Researcher: The target is Cyclin I family member 2, from Euteleostomi, possibly a single domain of it: MKNPEAAEGRRLVGLLEAALVREARLWKIPILKNGCIQGTDISSLQHQQVILWLGEMSRLFVFCPETYALGVCVLNRMLSTVKAQTKYLKCMAFTSLVLAAKINEEDEVIGSVKDLVVQSGCNFSTAEILRMERIILDKLHWDLYTATPVDFIHIVSHRSTH

The starting nanobody is: QVQLVESGGGLVQAGGSLRLSCAASGSNFRIIMTGWYRQAPGKQRELVAVIYSDGYTKYADSVEGRSTISSDNAKNTVYLQLSSLKPEDTAVYYCNARVGYDDDDDTSRFYWGQGTQVTVSS

Predicted complex (target, then binder):
Amino acid sequence: MKNPEAAEGRRLVGLLEAALVREARLWKIPILKNGCIQGTDISSLQHQQVILWLGEMSRLFVFCPETYALGVCVLNRMLSTVKAQTKYLKCMAFTSLVLAAKINEEDEVIGSVKDLVVQSGCNFSTAEILRMERIILDKLHWDLYTATPVDFIHIVSHRSTH
Amino acid sequence: QVQLVESGGGLVQAGGSLRLSCAASGSNFRIIMTGWYRQAPGKQRELVAVIYSDGYTKYADSVEGRSTISSDNAKNTVYLQLSSLKPEDTAVYYCNARVGYDDDDDTSRFYWGQGTQVTVSS
Repeated sequence: MKNPEAAEGRRLVGLLEAALVREARLWKIPILKNGCIQGTDISSLQHQQVILWLGEMSRLFVFCPETYALGVCVLNRMLSTVKAQTKYLKCMAFTSLVLAAKINEEDEVIGSVKDLVVQSGCNFSTAEILRMERIILDKLHWDLYTATPVDFIHIVSHRSTH
Repeated sequence: QVQLVESGGGLVQAGGSLRLSCAASGSNFRIIMTGWYRQAPGKQRELVAVIYSDGYTKYADSVEGRSTISSDNAKNTVYLQLSSLKPEDTAVYYCNARVGYDDDDDTSRFYWGQGTQVTVSS
């Protein structure tokens, strides 16, 4: 005789794993050429470091793993689309995470952009972040949701009603 | 908190037209921009058109010349007029709006509607 709570646990893990597989398809790393992301001066090491740094920020802000994953996906798509300079990498990455949070997080979790910048300890201005938000949305053609959010949001919403 | 409700979908013959509506409701909010998206069975969701509160618009190549996005700010409603419809326009159409709650975009959030079905028969 199976424990009903254990069966529900296995089902929820299965749903989460399916959502993460879909997100993994979005974790396409930009093409490298001569040790740098193609078309940029950004090294593989710098890219890895900024992704790890986004993880630290996501934990600091108490964002869910999907928000972090979406933020990394948005960053990587930008790096594959534009000829970014290293000096803008951190701003672009931070803004990618902010957009992901505005899309995925409950209103009570995410504060204002100003609050996030203060918490991060970075020297970004709110104006820089909001300007970068517009650039990212324009460059990605407002297509931040490729392959993910409706099914995952639906799964999460069903859990919260029980 | 803002709710978006799409309407105006339905079955239409190829060459026909539809006007989709996205009505926003809630308290003390403003629409910064609205995007229309569509998702056909087995395909990824794609942008159709976007309109900003200042009137700037942008269209996907697949619908340029066949679509018009417009807004009625007094009703918090955004419209997507689709014309010269083709069977490949068959999809569920969703609106997504960036919504602000004060004088700047700092506290803005994105909201989705539930979708409205458009079916174009050949």

Modeller: All structures here are computed, and every verdict on binding is a prediction drawn from a modelled interface rather than a measurement.

Researcher: Numbering sequentially along each chain, what does N96I in the nanobody's CDR3 do?

Modeller: It ranks about level with the start, which stays the incumbent. Neither Asn96 nor Ile96 has a steady contact with the target. Elsewhere, the binder's Val50 leaves target Trp142 and its Lys58 loses a hydrogen bond to His141, at no evident cost.

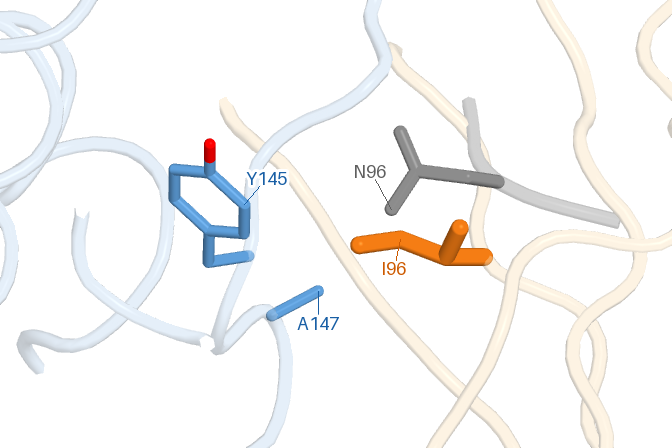
N96I near target Tyr145 and Ala147, with the old side chain gray, the new one orange and target residues blue. These views use one predicted model apiece and draw its polar contacts as dashes; a bond that most other predictions lack is treated as absent in the text.

Researcher: What about F110G, also in CDR3?

Modeller: The calculation disfavors it. Phe110 rests against the target's helical Leu99, Lys102 and Ile103, and against Trp142 in a loop. Glycine has no side chain to cover this largely nonpolar patch, which probably explains why no reliable pose emerges.

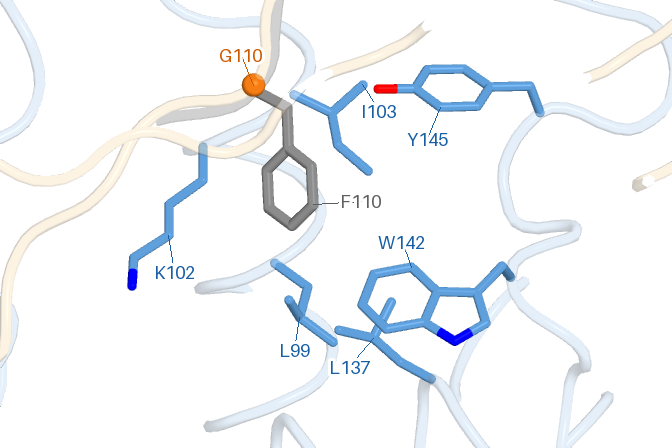
F110G overlaid on the earlier pose, near target Leu99, Lys102, Ile103 and Trp142.

Researcher: And R98A with R109M in that loop?

Modeller: The pair ranks lower, and its placement is uncertain. Arg98 forms a salt bridge with target Glu133, though it sits near the like-charged Lys102. Arg109 bridges to target Asp107 and hydrogen-bonds to the backbone of Ile110. Both salt bridges become impossible, but neither edit can be blamed alone.

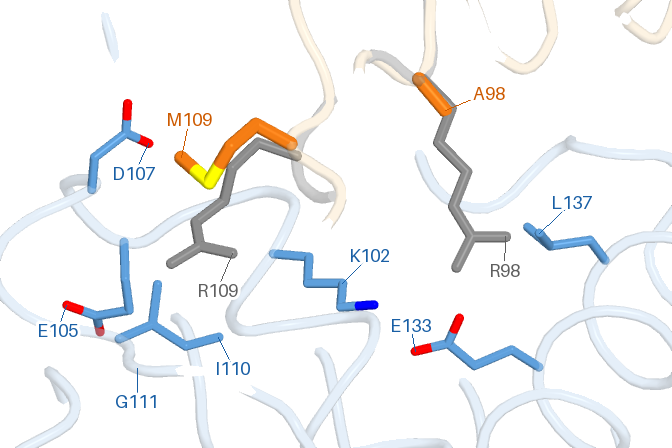
R98A and R109M overlaid on the earlier pose, near target Lys102, Asp107, Ile110 and Glu133.

Researcher: Suppose the charge is reversed with R98D?

Modeller: That is favored and becomes the incumbent. Asp98 trades a like charge near target Lys102 for one near Glu133, so its own contacts don't explain the gain. Changes elsewhere may: the binder's Asp54 gains a salt bridge to Arg134, Tyr56 meets Trp142 and Tyr37 meets Tyr145, although Met33 leaves Trp142.

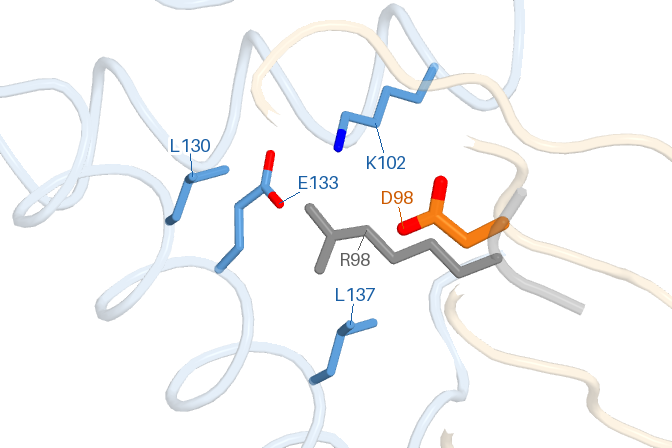
R98D with target Lys102, Leu130, Glu133 and Leu137.

Researcher: With Asp98 in place, how does K58N in CDR2 fare?

Modeller: It ranks lower. In the incumbent, Lys58 lies against target Trp142. Asparagine is shorter and uncharged, so it may be a poorer partner for the aromatic ring, though the pose is too doubtful to tell.

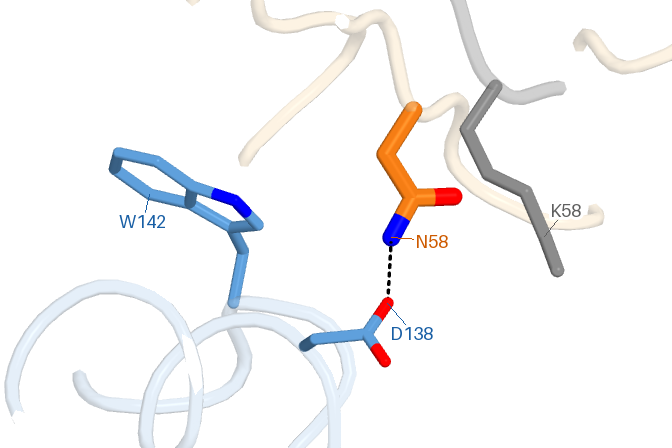
K58N with target Asp138 and Trp142.

Researcher: What about Y52W, also in CDR2?

Modeller: This design is disfavored. Tyr52 sits against target Arg134 and Trp142 and hydrogen-bonds to the latter. Tryptophan's bulkier ring may not fit that arrangement, and no dependable pose is found.

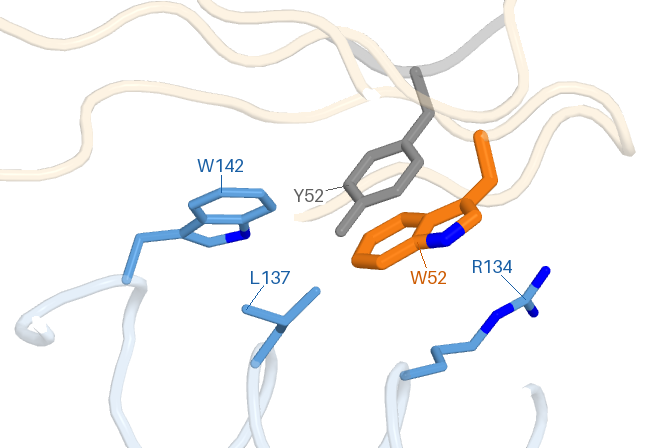
Y52W with target Arg134, Leu137 and Trp142.

Researcher: And Y52F together with N96D?

Modeller: They rank far lower, without a settled pose. Phenylalanine removes Tyr52's hydroxyl, while aspartate puts a charge where Asn96 now hydrogen-bonds to target Tyr145. Either could contribute.

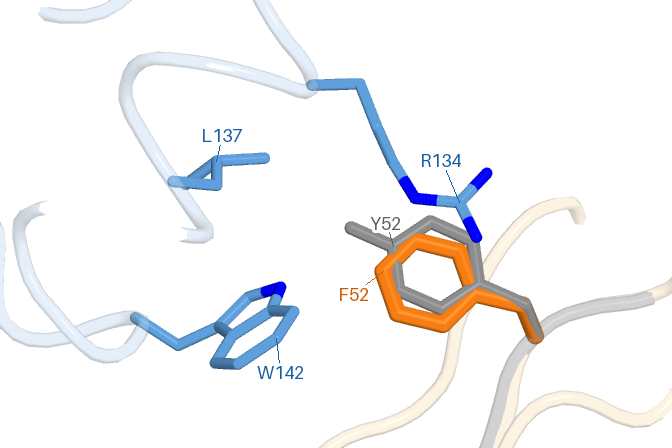
Y52F overlaid on the earlier pose, near target Arg134, Leu137 and Trp142.

Researcher: What does Y52F do alone?

Modeller: It too ranks far lower, so N96D isn't needed for such a drop. Only the hydroxyl is missing, yet the placement becomes unreliable. I infer that, in this pose, a large ring here depends on its hydrogen bond to target Trp142.

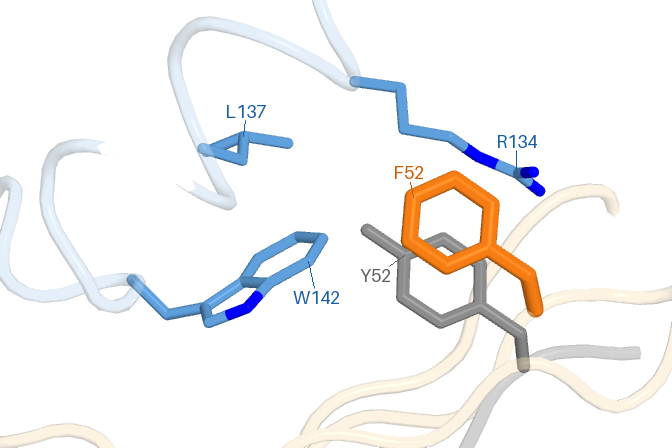
Y52F with target Arg134, Leu137 and Trp142.

Researcher: How about nearby D54N?

Modeller: The calculation strongly disfavors it. Asp54 pairs with Arg134 on a target helix. Asparagine keeps the size but loses the charge, and the model finds no firm pose, suggesting that the salt bridge helps anchor this arrangement.

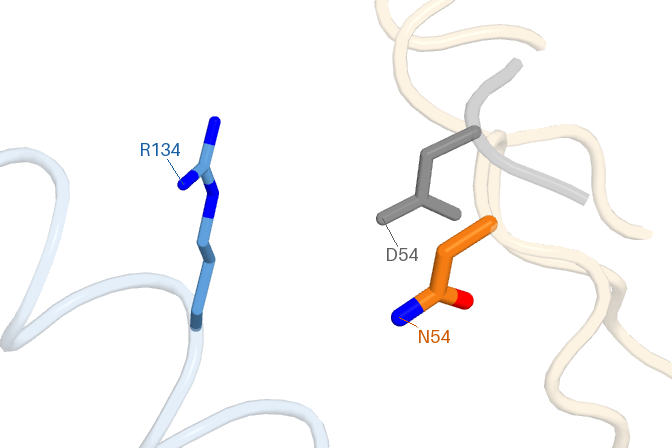
D54N with target Arg134.

Researcher: What happens with Y56R in CDR2 plus T107N in CDR3?

Modeller: The design ranks much lower. Tyr56 lies against target Trp142, and Thr107 against Ser112. Arginine replaces an aromatic contact and could repel target Arg134, but with both edits present and the pose unresolved, the cause stays open.

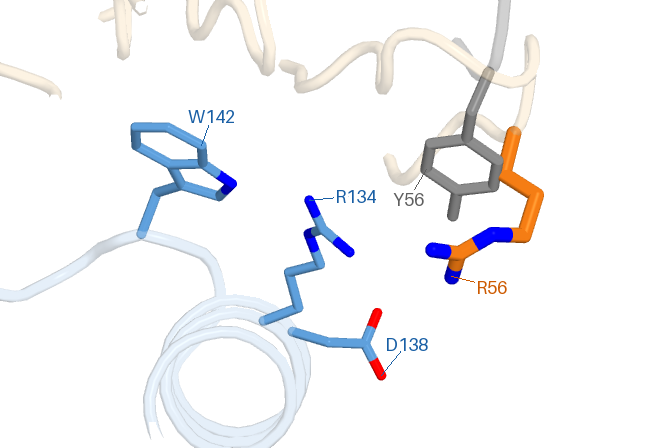
Y56R with target Arg134, Asp138 and Trp142.

Researcher: And Y52N with D106E in CDR3?

Modeller: That combination is heavily disfavored, and its position is uncertain. Asparagine removes the ring that meets target Arg134 and Trp142. Asp106 touches target Thr126 and shares a backbone hydrogen bond with Val113, a fit that longer glutamate might disturb. Their effects can't be separated.

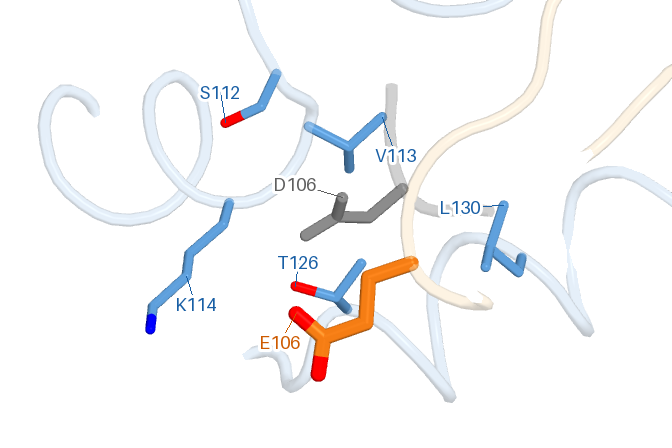
D106E with target Ser112, Val113, Lys114, Thr126 and Leu130.

Researcher: Back in CDR2, what about K58M?

Modeller: It ranks far below the incumbent, with no trustworthy pose. Methionine keeps much of lysine's reach, so length alone seems insufficient beside target Trp142. Both replacements for Lys58 remove its positive charge, which may be what suits that ring.

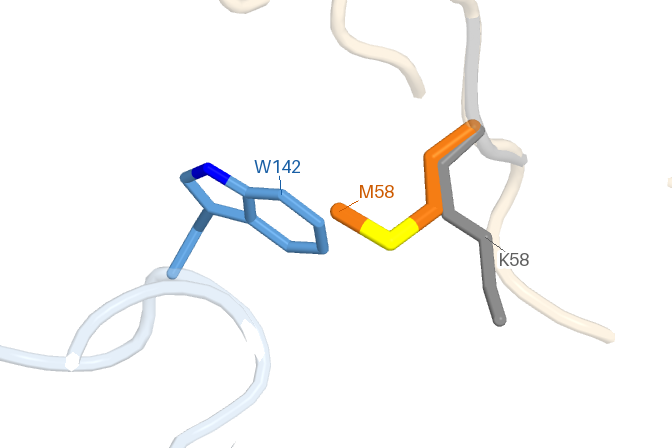
K58M overlaid on the earlier pose, near target Trp142.

Researcher: How do D98Y and Y111W in CDR3 fare together?

Modeller: They rank far higher, and both carry forward into the new incumbent. Where Asp98 faced the like charge of target Glu133, Tyr98 hydrogen-bonds to both Glu133 and Lys102 and leans on the lysine. A neutral hydroxyl can serve either charge. Trp111 only grazes target Asp107, to which Tyr111 hydrogen-bonded, while the binder's Asp105 gains backbone bonds to Val113 and Lys114. The contacts point toward Tyr98, but neither edit is isolated.

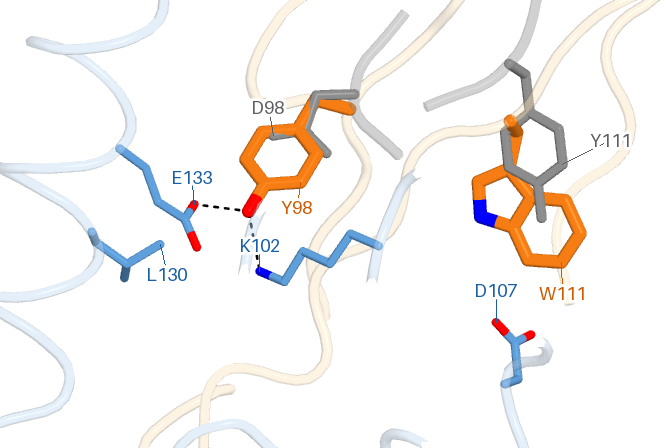
D98Y and Y111W with target Lys102, Asp107, Leu130 and Glu133.

Researcher: From there, what does V50P in CDR2 do?

Modeller: It is strongly disfavored. Val50 touches target Trp142, whereas Pro50 has no steady contact. The binder's Tyr56 and Lys58 also leave that tryptophan, and although Tyr98 and Phe110 reach it, they apparently don't compensate. Proline may distort the strand supporting CDR2.

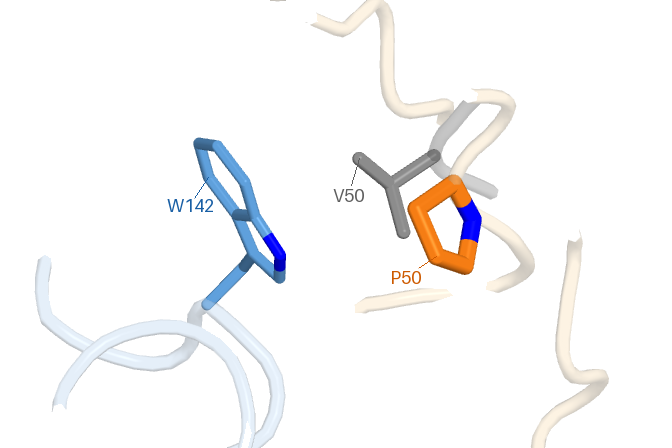
V50P with target Trp142.

Researcher: And V50M with F110R?

Modeller: Those rank far lower, with no convincing placement. Methionine lengthens a side chain beside target Trp142. Arginine brings charge to the patch Phe110 covers, now Leu99, Lys102, Ile103 and Leu137. That looks unsuitable, though V50M may share the blame.

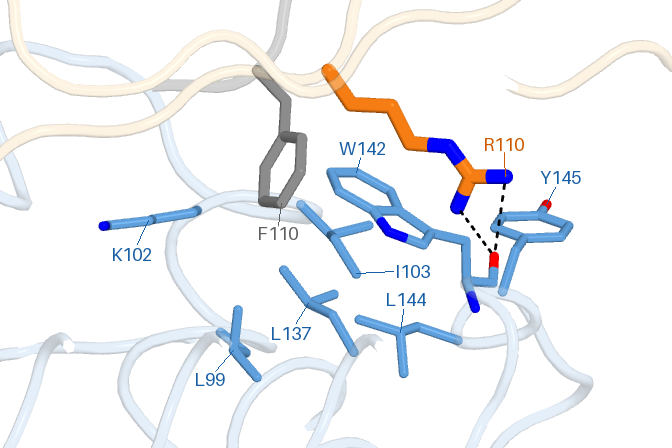
F110R with target Leu99, Lys102, Ile103, Leu137 and Trp142.

Researcher: What about Y52T?

Modeller: The calculation favors it, making it the incumbent. Thr52 still touches target Trp142 but gives up tyrosine's hydrogen bond and its contact with Arg134. The pose shifts: the binder's Asp54 loses its salt bridge, while Arg45 meets Tyr145, Leu47 moves from Trp142 to Asp143, and Tyr56 hydrogen-bonds to His141. A small branched side chain may permit a different seating, in which those earlier bonds are dispensable. The other replacements at 52 precede D98Y and Y111W, so context could matter too.

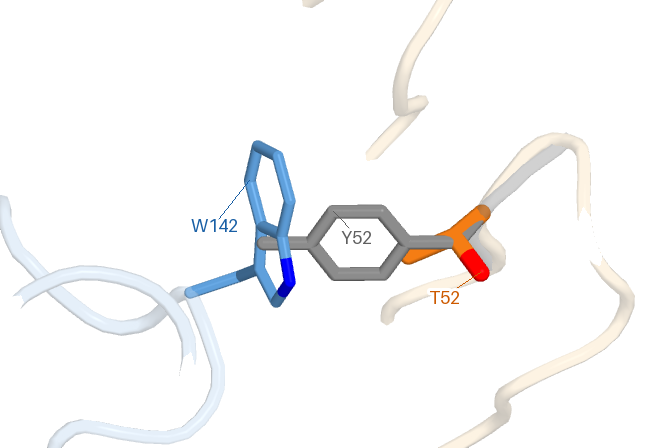
Y52T with target Trp142, the old binder overlaid on the new pose.

Researcher: And V50Y with R109H?

Modeller: This pair ranks lower. Tyr50 touches target His141 as well as Trp142, but the binder's Thr52 leaves Trp142 and Tyr56 loses its bond to His141. His109 hydrogen-bonds to the target backbone at Lys102 and Glu105, giving up arginine's salt bridge with Asp107. Crowding or the lost charge could be responsible.

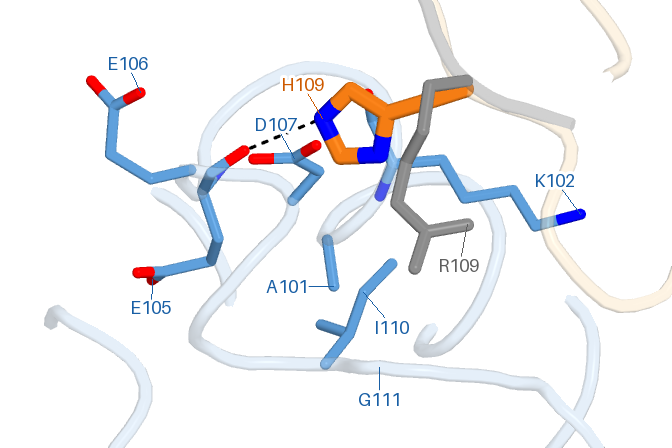
R109H with target Lys102, Glu105, Asp107, Ile110 and Gly111.

Researcher: Which design comes out best overall?

Modeller: The one carrying Y52T, R98Y and Y111W relative to the start. It ranks far higher than the start and has a confidently predicted interface. Its sequence is: QVQLVESGGGLVQAGGSLRLSCAASGSNFRIIMTGWYRQAPGKQRELVAVITSDGYTKYADSVEGRSTISSDNAKNTVYLQLSSLKPEDTAVYYCNAYVGYDDDDDTSRFWWGQGTQVTVSS

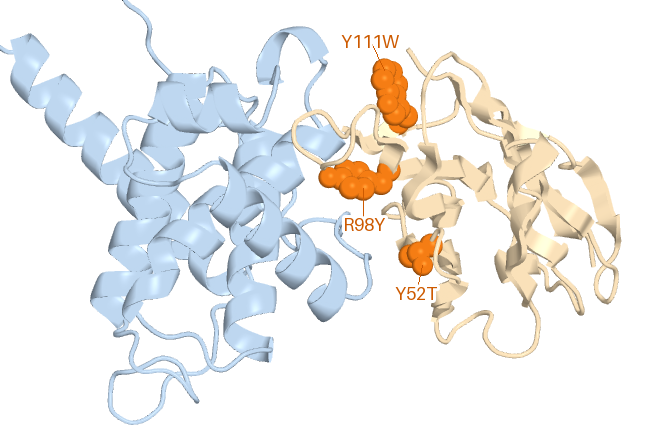
The final complex, with the target pale blue, the binder pale orange and side chains that differ from the start as orange spheres.

Researcher: So what does this target want from a binder?

Modeller: The predictions favor surrounding target Trp142 with nonpolar and aromatic surfaces, here from the binder's Ile32, Met33, Val50, Thr52, Tyr56 and Tyr98. Position 52 does best with small threonine, and 58 with lysine, which ends up against His141. Framework residues Tyr37, Arg45 and Trp112 cover target Tyr145.

In CDR3, they favor a nonpolar ring at 110 against target Lys102 and Ile103, and arginine at 109 facing Asp107. The best design has neutral tyrosine at 98 beside Lys102, hydrogen bonds from Asp106 to the backbone of Val113 and Lys114, and an acid for Arg134, supplied by Asp105 where Asp54 served earlier.

They weigh against glycine at 110, proline at 50, phenylalanine or tryptophan at 52, and neutralizing Lys58, or Asp54 while it holds a salt bridge. Warnings about bulk at 50, charge at 110 and replacing Arg109 are more tentative, because they rest on paired edits.